User: The target is the Fido domain-containing protein from Meiothermus hypogaeus.

Target sequence: MALPSASFFYRYKGHRYPTGKLVEVLHRNALVRYGGLEGVRDKSALESALYAPISTAGGEDAYPTFFSKVAALGFRLVRNHAFHDANKRTAWLVVETTLHANNYYISRPAIEIEDIMVMMAAGYLSIEGFRVFLLIACNQDYTDKHL

Starting minibinder: MSEELRRRYEAMSEEERAAERIKVFAKIMALNAKQGDDVLDPEMQDLFEQFAVLSPAMQFPLASDGSDDDLADLEATLRRRR

Co-folded model of the target and the binder:
């Protein structure tokens, strides 16, 4: 039997978003330097995070802009605790690769990014707050509600 | 990826790693366009490993297990900021 699709990204409304296959690869790489327990702790938590970009409410996208979709993805990966270890590192790798796949590039120091991820994990940063950070980090107009 | 390349990437400045990440990701996308996605392809796996090594995520002083308290991580981070 042929393996299921090994695609790393899928397209939705003009942008690329990560598949579970990509997230699995990124999680494995997140463990290489610092170690930690491998594997998915909660499959439904992971699936919920992966579906954030295409989530709908009332027939409309729950997160209507590209940066809100990416922010929701990263937020759910961190807050849902889908993996045994490296949830923050994996979430950032997923967000970063998704931004790169859509030609957005990060320009902020690692220490600042860590602070943001730690605050979000601890419950002190909202999806909208993370969206604003991502816009700033990618040198976009953070007041633009259409990004 | 080779240990020599890893040491070189880890010795780079943040600016140098940021520029290199763009180049490595371009290689990922070029390989994807040429042969498609394949999680088992050794070249693709190596490129994603390179991307990860270059990422700010590898600079986080993170807890080593999944039972760490997110509040404790926040407190440790704040203490480091002075």
């Amino acid at each position: 039997m042929a393996l299921p699709s090994a695609s790393f990204f899928y397209r939705y409304k003009g942008h690329r978003y990560p598949t579970g296959k990509l997230v699995e690869v990124l999680h494995r790489n997140a463990l290489v330097r610092y170690g930690g327990l491998e594997g998915v702790r909660d499959k439904s938590a992971l699936e919920s995070a992966l579906y954030a970009p295409i989530s709908t409410a009332g027939g409309e996208d729950a997160y209507p802009t590209f940066f809100s979709k990416v922010a929701a993805l990263g937020f759910r990966l961190v807050r849902n605790h889908a993996f045994h270890d490296a949830n923050k590192r994996t979430a950032w790798l997923v967000v970063e690769t998704t931004l790169h796949a859509n030609n957005y590039y990060i320009s902020r120091p690692a220490i600042e990014i860590e602070d943001i991820m730690v605050m979000m994990a601890a419950g002190y940063l909202s999806i909208e707050g993370f969206r604003v950070f991502l816009l700033i980090a990618c040198n976009q107009d953070y007041t633009d509600k259409h990004l | 990826m080779s240990e020599e390349l890893r040491r070189r990437y880890e010795a780079m400045s943040e600016e140098e790693r940021a520029a290199e990440r763009i180049k490595v990701f371009a290689k990922i996308m070029a390989l994807n366009a040429k042969q498609g996605d394949d999680v088992l392809d050794p070249e693709m796996q190596d490129l994603f490993e390179q991307f990860a090594v270059l990422s700010p995520a590898m600079q986080f002083p993170l807890a080593s297990d999944g039972s760490d308290d997110d509040l404790a991580d926040l407190e440790a981070t704040l203490r480091r900021r002075r």

Every structure and change in binding discussed here is predicted, not measured.

The first variant has D37E and A52K. Binder D37 rests against target S7 and F8, hydrogen-bonding to the F8 backbone, while binder A52 meets target N29 and L93. How do these edits alter recognition?

Advisor: Predicted recognition worsens greatly, so the starting design remains the current lead. The variant cannot be placed reliably, leaving its contacts unknown. A long, charged lysine may not fit where alanine sat, but either edit could be responsible.

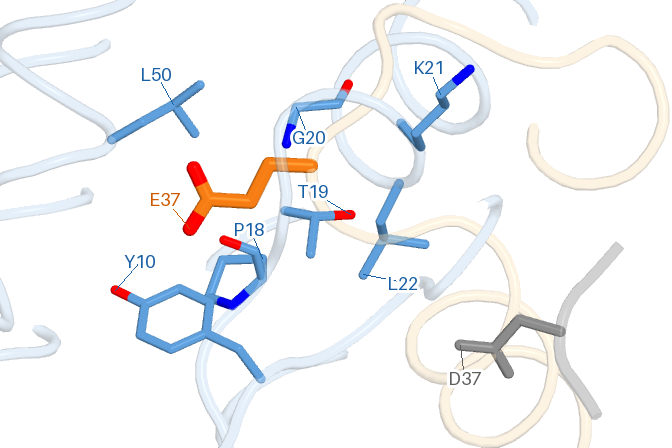
D37E overlaid on the earlier pose, with the old side chain gray, the new one orange and target residues, including Y10, K21 and L22, blue. Throughout, dashed lines are the polar contacts of just the one model drawn; only those that persist from model to model count as bonds in the text.

User: Binder loop residue D38 grazes target A6 and F8, and F60 nestles among target R89, W92, I113, E114 and M117. If I introduce D38S and F60Y, does binding go down?

Advisor: Yes, predicted binding drops. S38 only brushes target F8, while Y60 lies against target A110, I111 and E114. The added hydroxyl may be unwelcome in the largely nonpolar pocket that held phenylalanine.

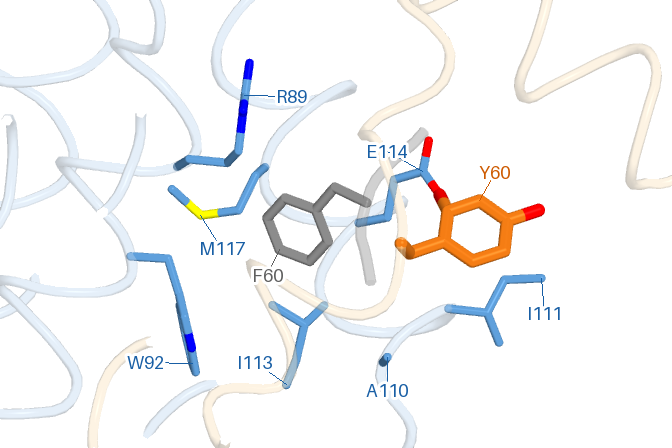
F60Y with target R89, W92, A110, I111, I113, E114 and M117.

User: Binder E10 forms a salt bridge with target R33, and binder L62 leans on target R89. Imagine the current lead with only E10L and L62N changed. How does its affinity compare?

Advisor: Its predicted affinity is lower. L10 hardly reaches target R33, and N62 has no lasting partner. Losing the charge pair, the leucine's packing or both could explain it.

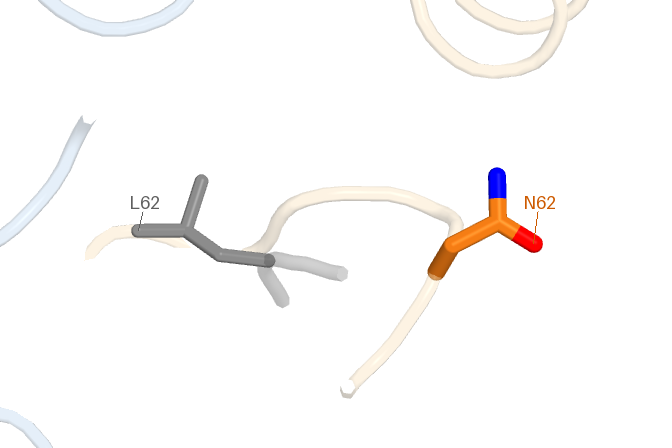
L62N, with the old binder overlaid on the new pose and no target residue close enough to draw.

User: Binder F48, in helix 3, touches target F8 and L22. Binder D70, in helix 4, hydrogen-bonds to target H81, pairs with K88 and meets A121 and A122. How should a variant with F48Y and D70N rank?

Advisor: Far below the current lead in predicted binding. The pose shifts, with Y48 against target F8, F9, L22 and T97, and N70 touching only target A121, whose backbone it hydrogen-bonds. Likely costs are a hydroxyl in a greasy patch and the lost salt bridge.

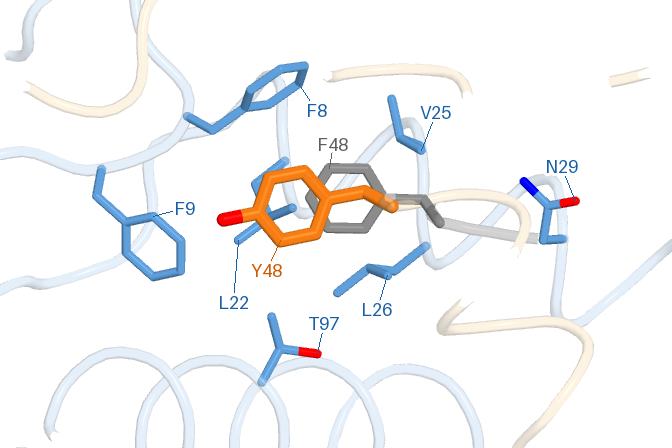
F48Y with target F8, F9, L22, V25, L26, N29 and T97.

User: Binder V53 has no stable contact. Binder M58 lies against target A30 and R33, with a backbone hydrogen bond to Y34. Do V53E and M58G tend to improve or spoil binding?

Advisor: They are predicted to improve it, and both carry forward into the current lead. E53 forms a salt bridge with target R33, while the G58 backbone hydrogen-bonds to target R33 and Y34. The acid complements the arginine, and glycine may let the loop settle closer, though their contributions cannot be separated.

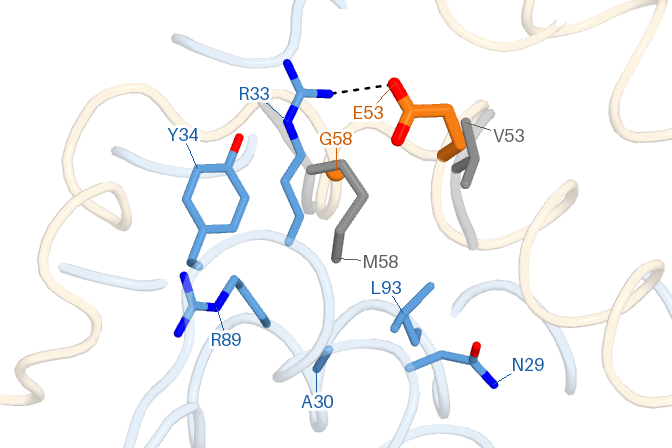
M58G and V53E with target N29, A30, R33, Y34, R89 and L93.

User: Binder I22 touches target Y105, and binder F51 spans target L93, E96, T97 and H100. How do I22L and F51M alter recognition?

Advisor: Modelled recognition worsens sharply. L22 still meets target Y105, but M51 keeps only target T97, and binder helix 2 loses contacts along target I106 to R108. Flexible methionine probably cannot cover this helical face as a broad ring does.

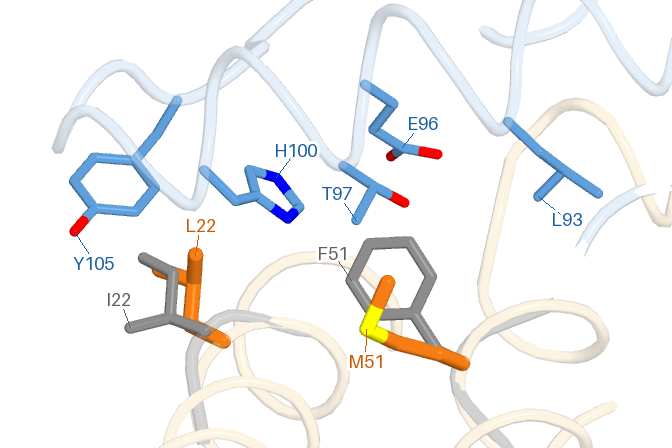
F51M and I22L with target L93, E96, T97, H100 and Y105.

User: Binder R21 pairs with target E96 and hydrogen-bonds to the I106 backbone, while binder R81 pairs with target D115. If I introduce R21K and R81Q, does binding go down?

Advisor: Yes, it is expected to drop. K21 keeps the salt bridge but loses the backbone bond, and Q81 scarcely reaches target D115. Arginine's reach, charge and multiple hydrogen-bond donors may suit these sites better.

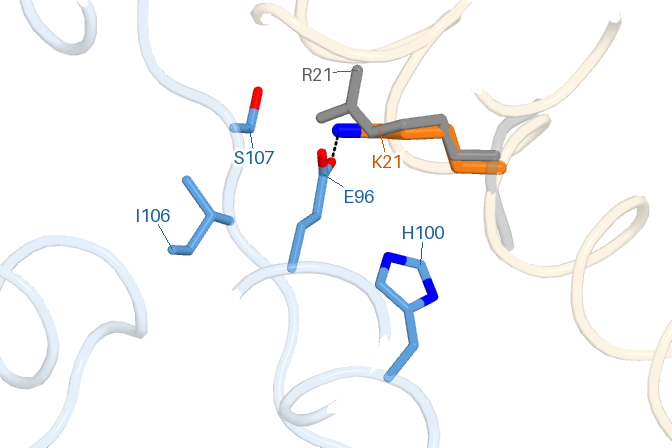
R21K with target E96, H100, I106 and S107.

User: Binder A18 touches target S107. Binder D38 now sits among target A6, S7, F8 and K21, hydrogen-bonding to S7, F8 and K21. Imagine adding A18Y and D38V. How does affinity compare?

Advisor: Computed affinity is much lower. Y18 spreads over target Y105, I106 and S107. V38 keeps its neighbours but trades those hydrogen bonds for a backbone bond to target A6. The bulky tyrosine may disturb how helix 2 sits, though the contacts do not clearly explain so large a loss.

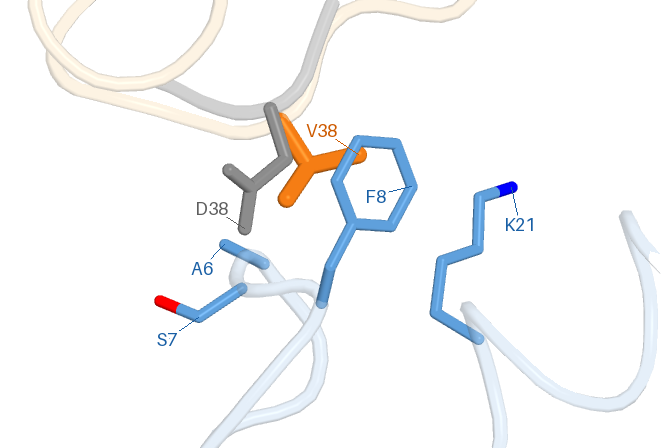
D38V with target A6, S7, F8 and K21.

User: Binder F25 fits among target F9, T97, H100 and A101, with binder D38 placed as before. Where does a variant with F25W and D38Y rank?

Advisor: About level in predicted binding, so the current lead stays. The pose shifts: W25 keeps target H100 and A101, while Y38 reaches target F9, R16 and A101 and bonds through its backbone to target S7 and F8. Tyrosine may cover surface that position 25 gives up.

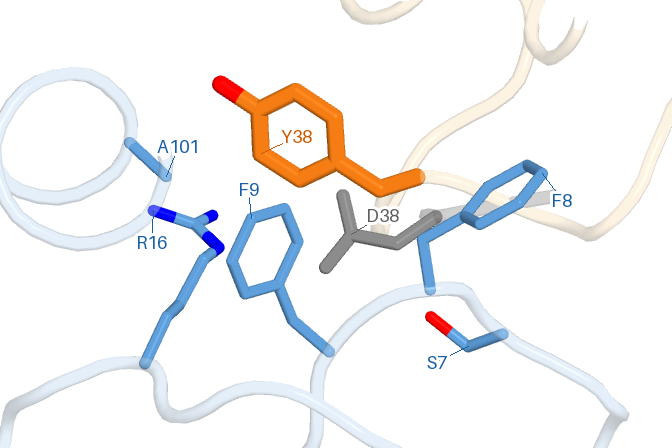
D38Y with target S7, F8, F9, R16 and A101, the old binder overlaid on the new pose.

User: Binder E14 lies against target S107 and R108, while binder L71 has no consistent partner. Do E14D and L71E tend to help or spoil binding?

Advisor: The prediction is that they help, and both join the current lead. D14 touches target P109 and hydrogen-bonds to the A110 backbone, while E71 rests against target Y124 and hydrogen-bonds to it. The shorter acid may fit that backbone better, and glutamate offers tyrosine a polar partner that leucine cannot. Either could drive the gain.

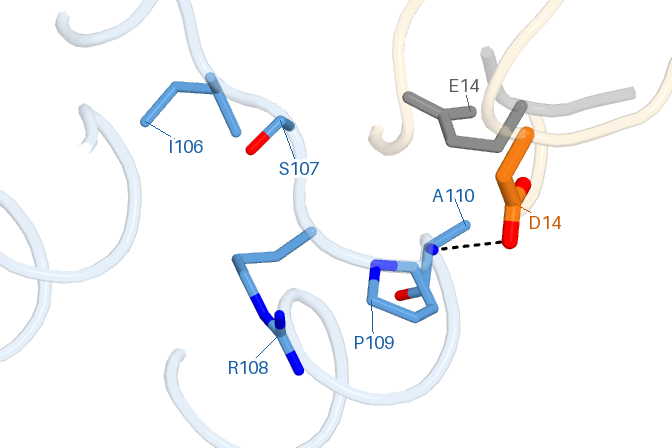
E14D with target I106, S107, R108, P109 and A110.

User: Binder F48 now contacts target F8, L22, V25 and L26. Binder R81 touches target I111 and pairs with E114 and D115. How do F48L and R81K alter recognition?

Advisor: Predicted recognition worsens. L48 retains only target V25, and K81 only the salt bridge to target D115. Both edits preserve chemical character, but the smaller side chains appear unable to span their sites.

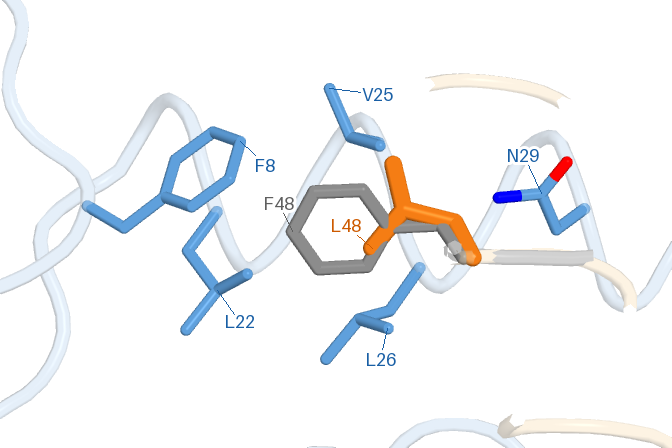
F48L with target F8, L22, V25, L26 and N29.

User: Binder E10 still pairs with target R33, and binder F60 sits among target R89, I113, E114 and M117. If I introduce E10Q and F60D, does binding go down?

Advisor: Yes, computed binding falls steeply. Q10 only skims target R33. D60 makes a backbone hydrogen bond to target Y34 but puts its negative charge beside target E114. Repulsion and lost aromatic packing probably compound the missing salt bridge.

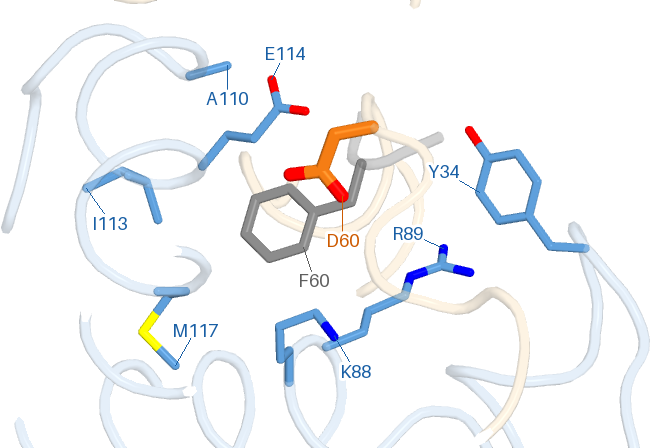
F60D with target Y34, K88, R89, A110, I113, E114 and M117.

User: Binder R21 pairs with target E96, and binder P56 tucks against target W92, A110 and I113. Imagine a version differing only by R21H and P56K. How does its affinity compare?

Advisor: Its predicted affinity is far lower, and no dependable binding arrangement emerges. Histidine is shorter than arginine and mostly neutral, while lysine removes proline's rigidity and brings charge to a nonpolar site, but these explanations are tentative.

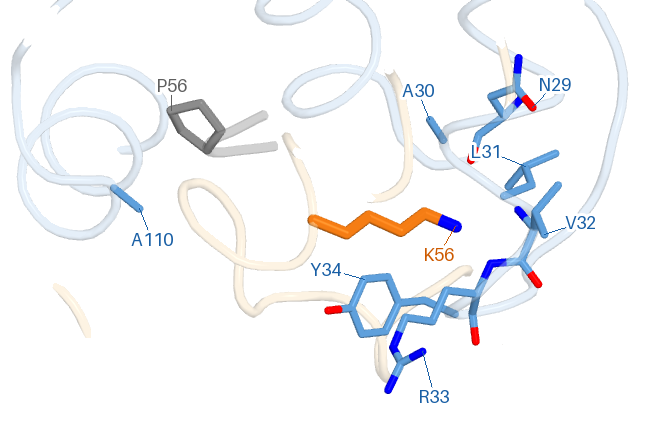
P56K overlaid on the earlier pose, with target N29 through Y34 and A110.

User: Binder N32 touches target F8, and binder E53 now only grazes target R33. How should a variant with N32A and E53V rank?

Advisor: Below the current lead in modelled binding. A32 still meets target F8, and V53 finds no stable partner. An acid near target R33 may help even at a distance, consistent with the earlier V53E variant, but these contacts explain little.

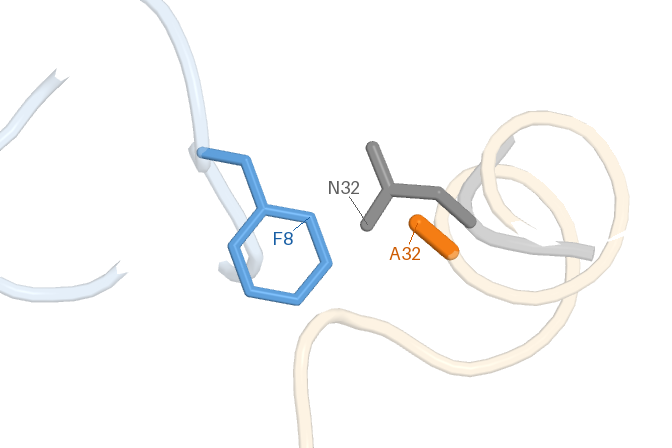
N32A with target F8.

User: Binder K34 makes no lasting contact, and binder P61 rests on target E114. Do K34E and P61G tend to improve or spoil binding?

Advisor: They seem to do neither in the predictions, and are not kept. E34 also lacks a partner, while the G61 backbone hydrogen-bonds to target E114, perhaps making up for proline's packing.

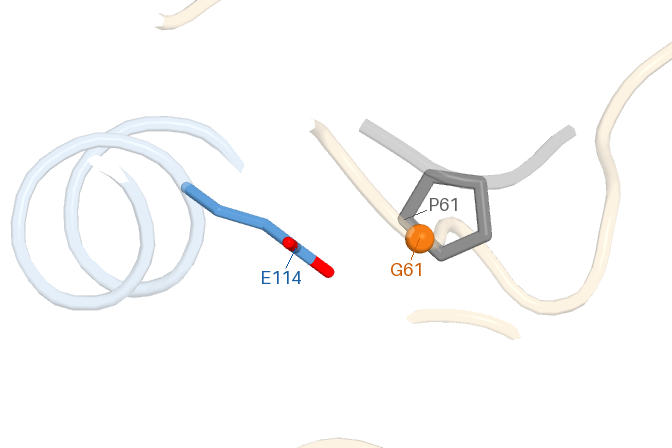
P61G with target E114.

User: Binder D65 touches target A86, hydrogen-bonds to the backbone of N87, K88 and R89, and forms salt bridges with K88 and R89. How does D65N, together with P61G beside target E114, alter recognition?

Advisor: Predicted recognition is essentially unchanged, and the current lead stays. G61 again bonds to target E114, while N65 merely brushes target Y34 and R89. New contacts from binder A57 to target R89, and binder L62 to target K88 and R89, may compensate. A richly connected residue is not necessarily indispensable.

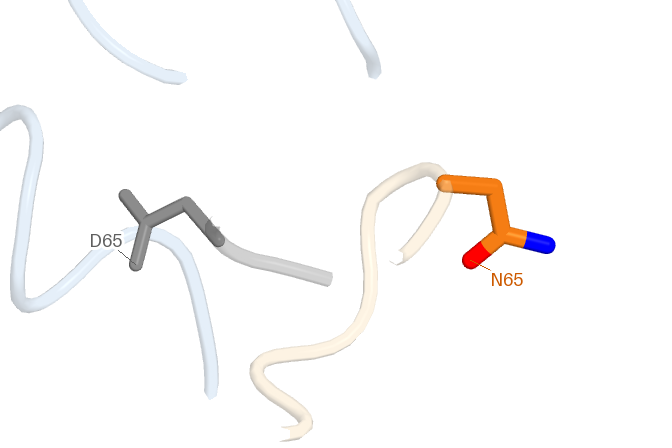
D65N, with the old binder overlaid on the new pose and no target residue near enough to draw.

User: Which design comes out best overall?

Advisor: The one carrying E14D, V53E, M58G and L71E. It is predicted to bind better than the start, with a confidently modelled interface.

Final sequence: MSEELRRRYEAMSDEERAAERIKVFAKIMALNAKQGDDVLDPEMQDLFEQFAELSPAGQFPLASDGSDDDEADLEATLRRRR

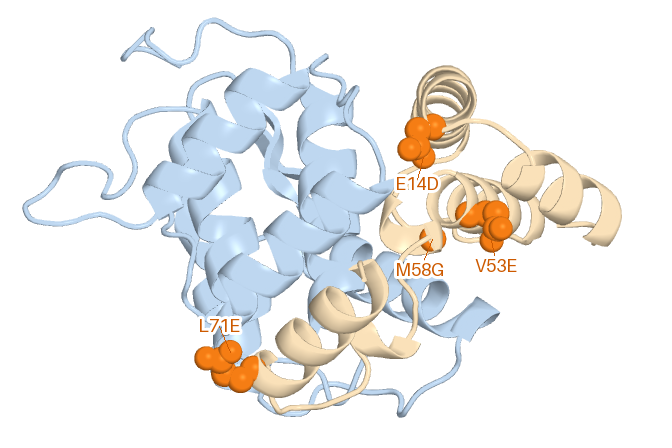
The final complex, with the target pale blue, the binder pale orange and side chains that differ from the start as orange spheres.

User: What does this target want from a binder?

Advisor: The predictions favor a nonpolar core bordered by complementary charges, although paired edits make each position's role an inference. The core uses binder phenylalanines: F48 against target F8, L22, V25 and L26, F51 across target L93, T97 and H100, and F60 beside target I113 and M117. An aromatic at binder 25 and proline at 56 extend it.

Around that core, they favor binder arginines at 21, facing target E96, and 81, facing target E114 and D115. Acids appear to suit binder 10 and 53 near target R33, 70 near target K88, 14 near the target A110 backbone and 71 near target Y124, with glycine at binder 58. Binder positions 34, 61 and 65 seem to tolerate the edits tried.

The predictions argue against shrinking F48, F51 or F60, adding a hydroxyl at 48 or 60, placing an acid at 60 beside target E114, or neutralising E10, D70 or R81. Tyrosine at binder 18 and lysine at 52 or 56 also look best avoided.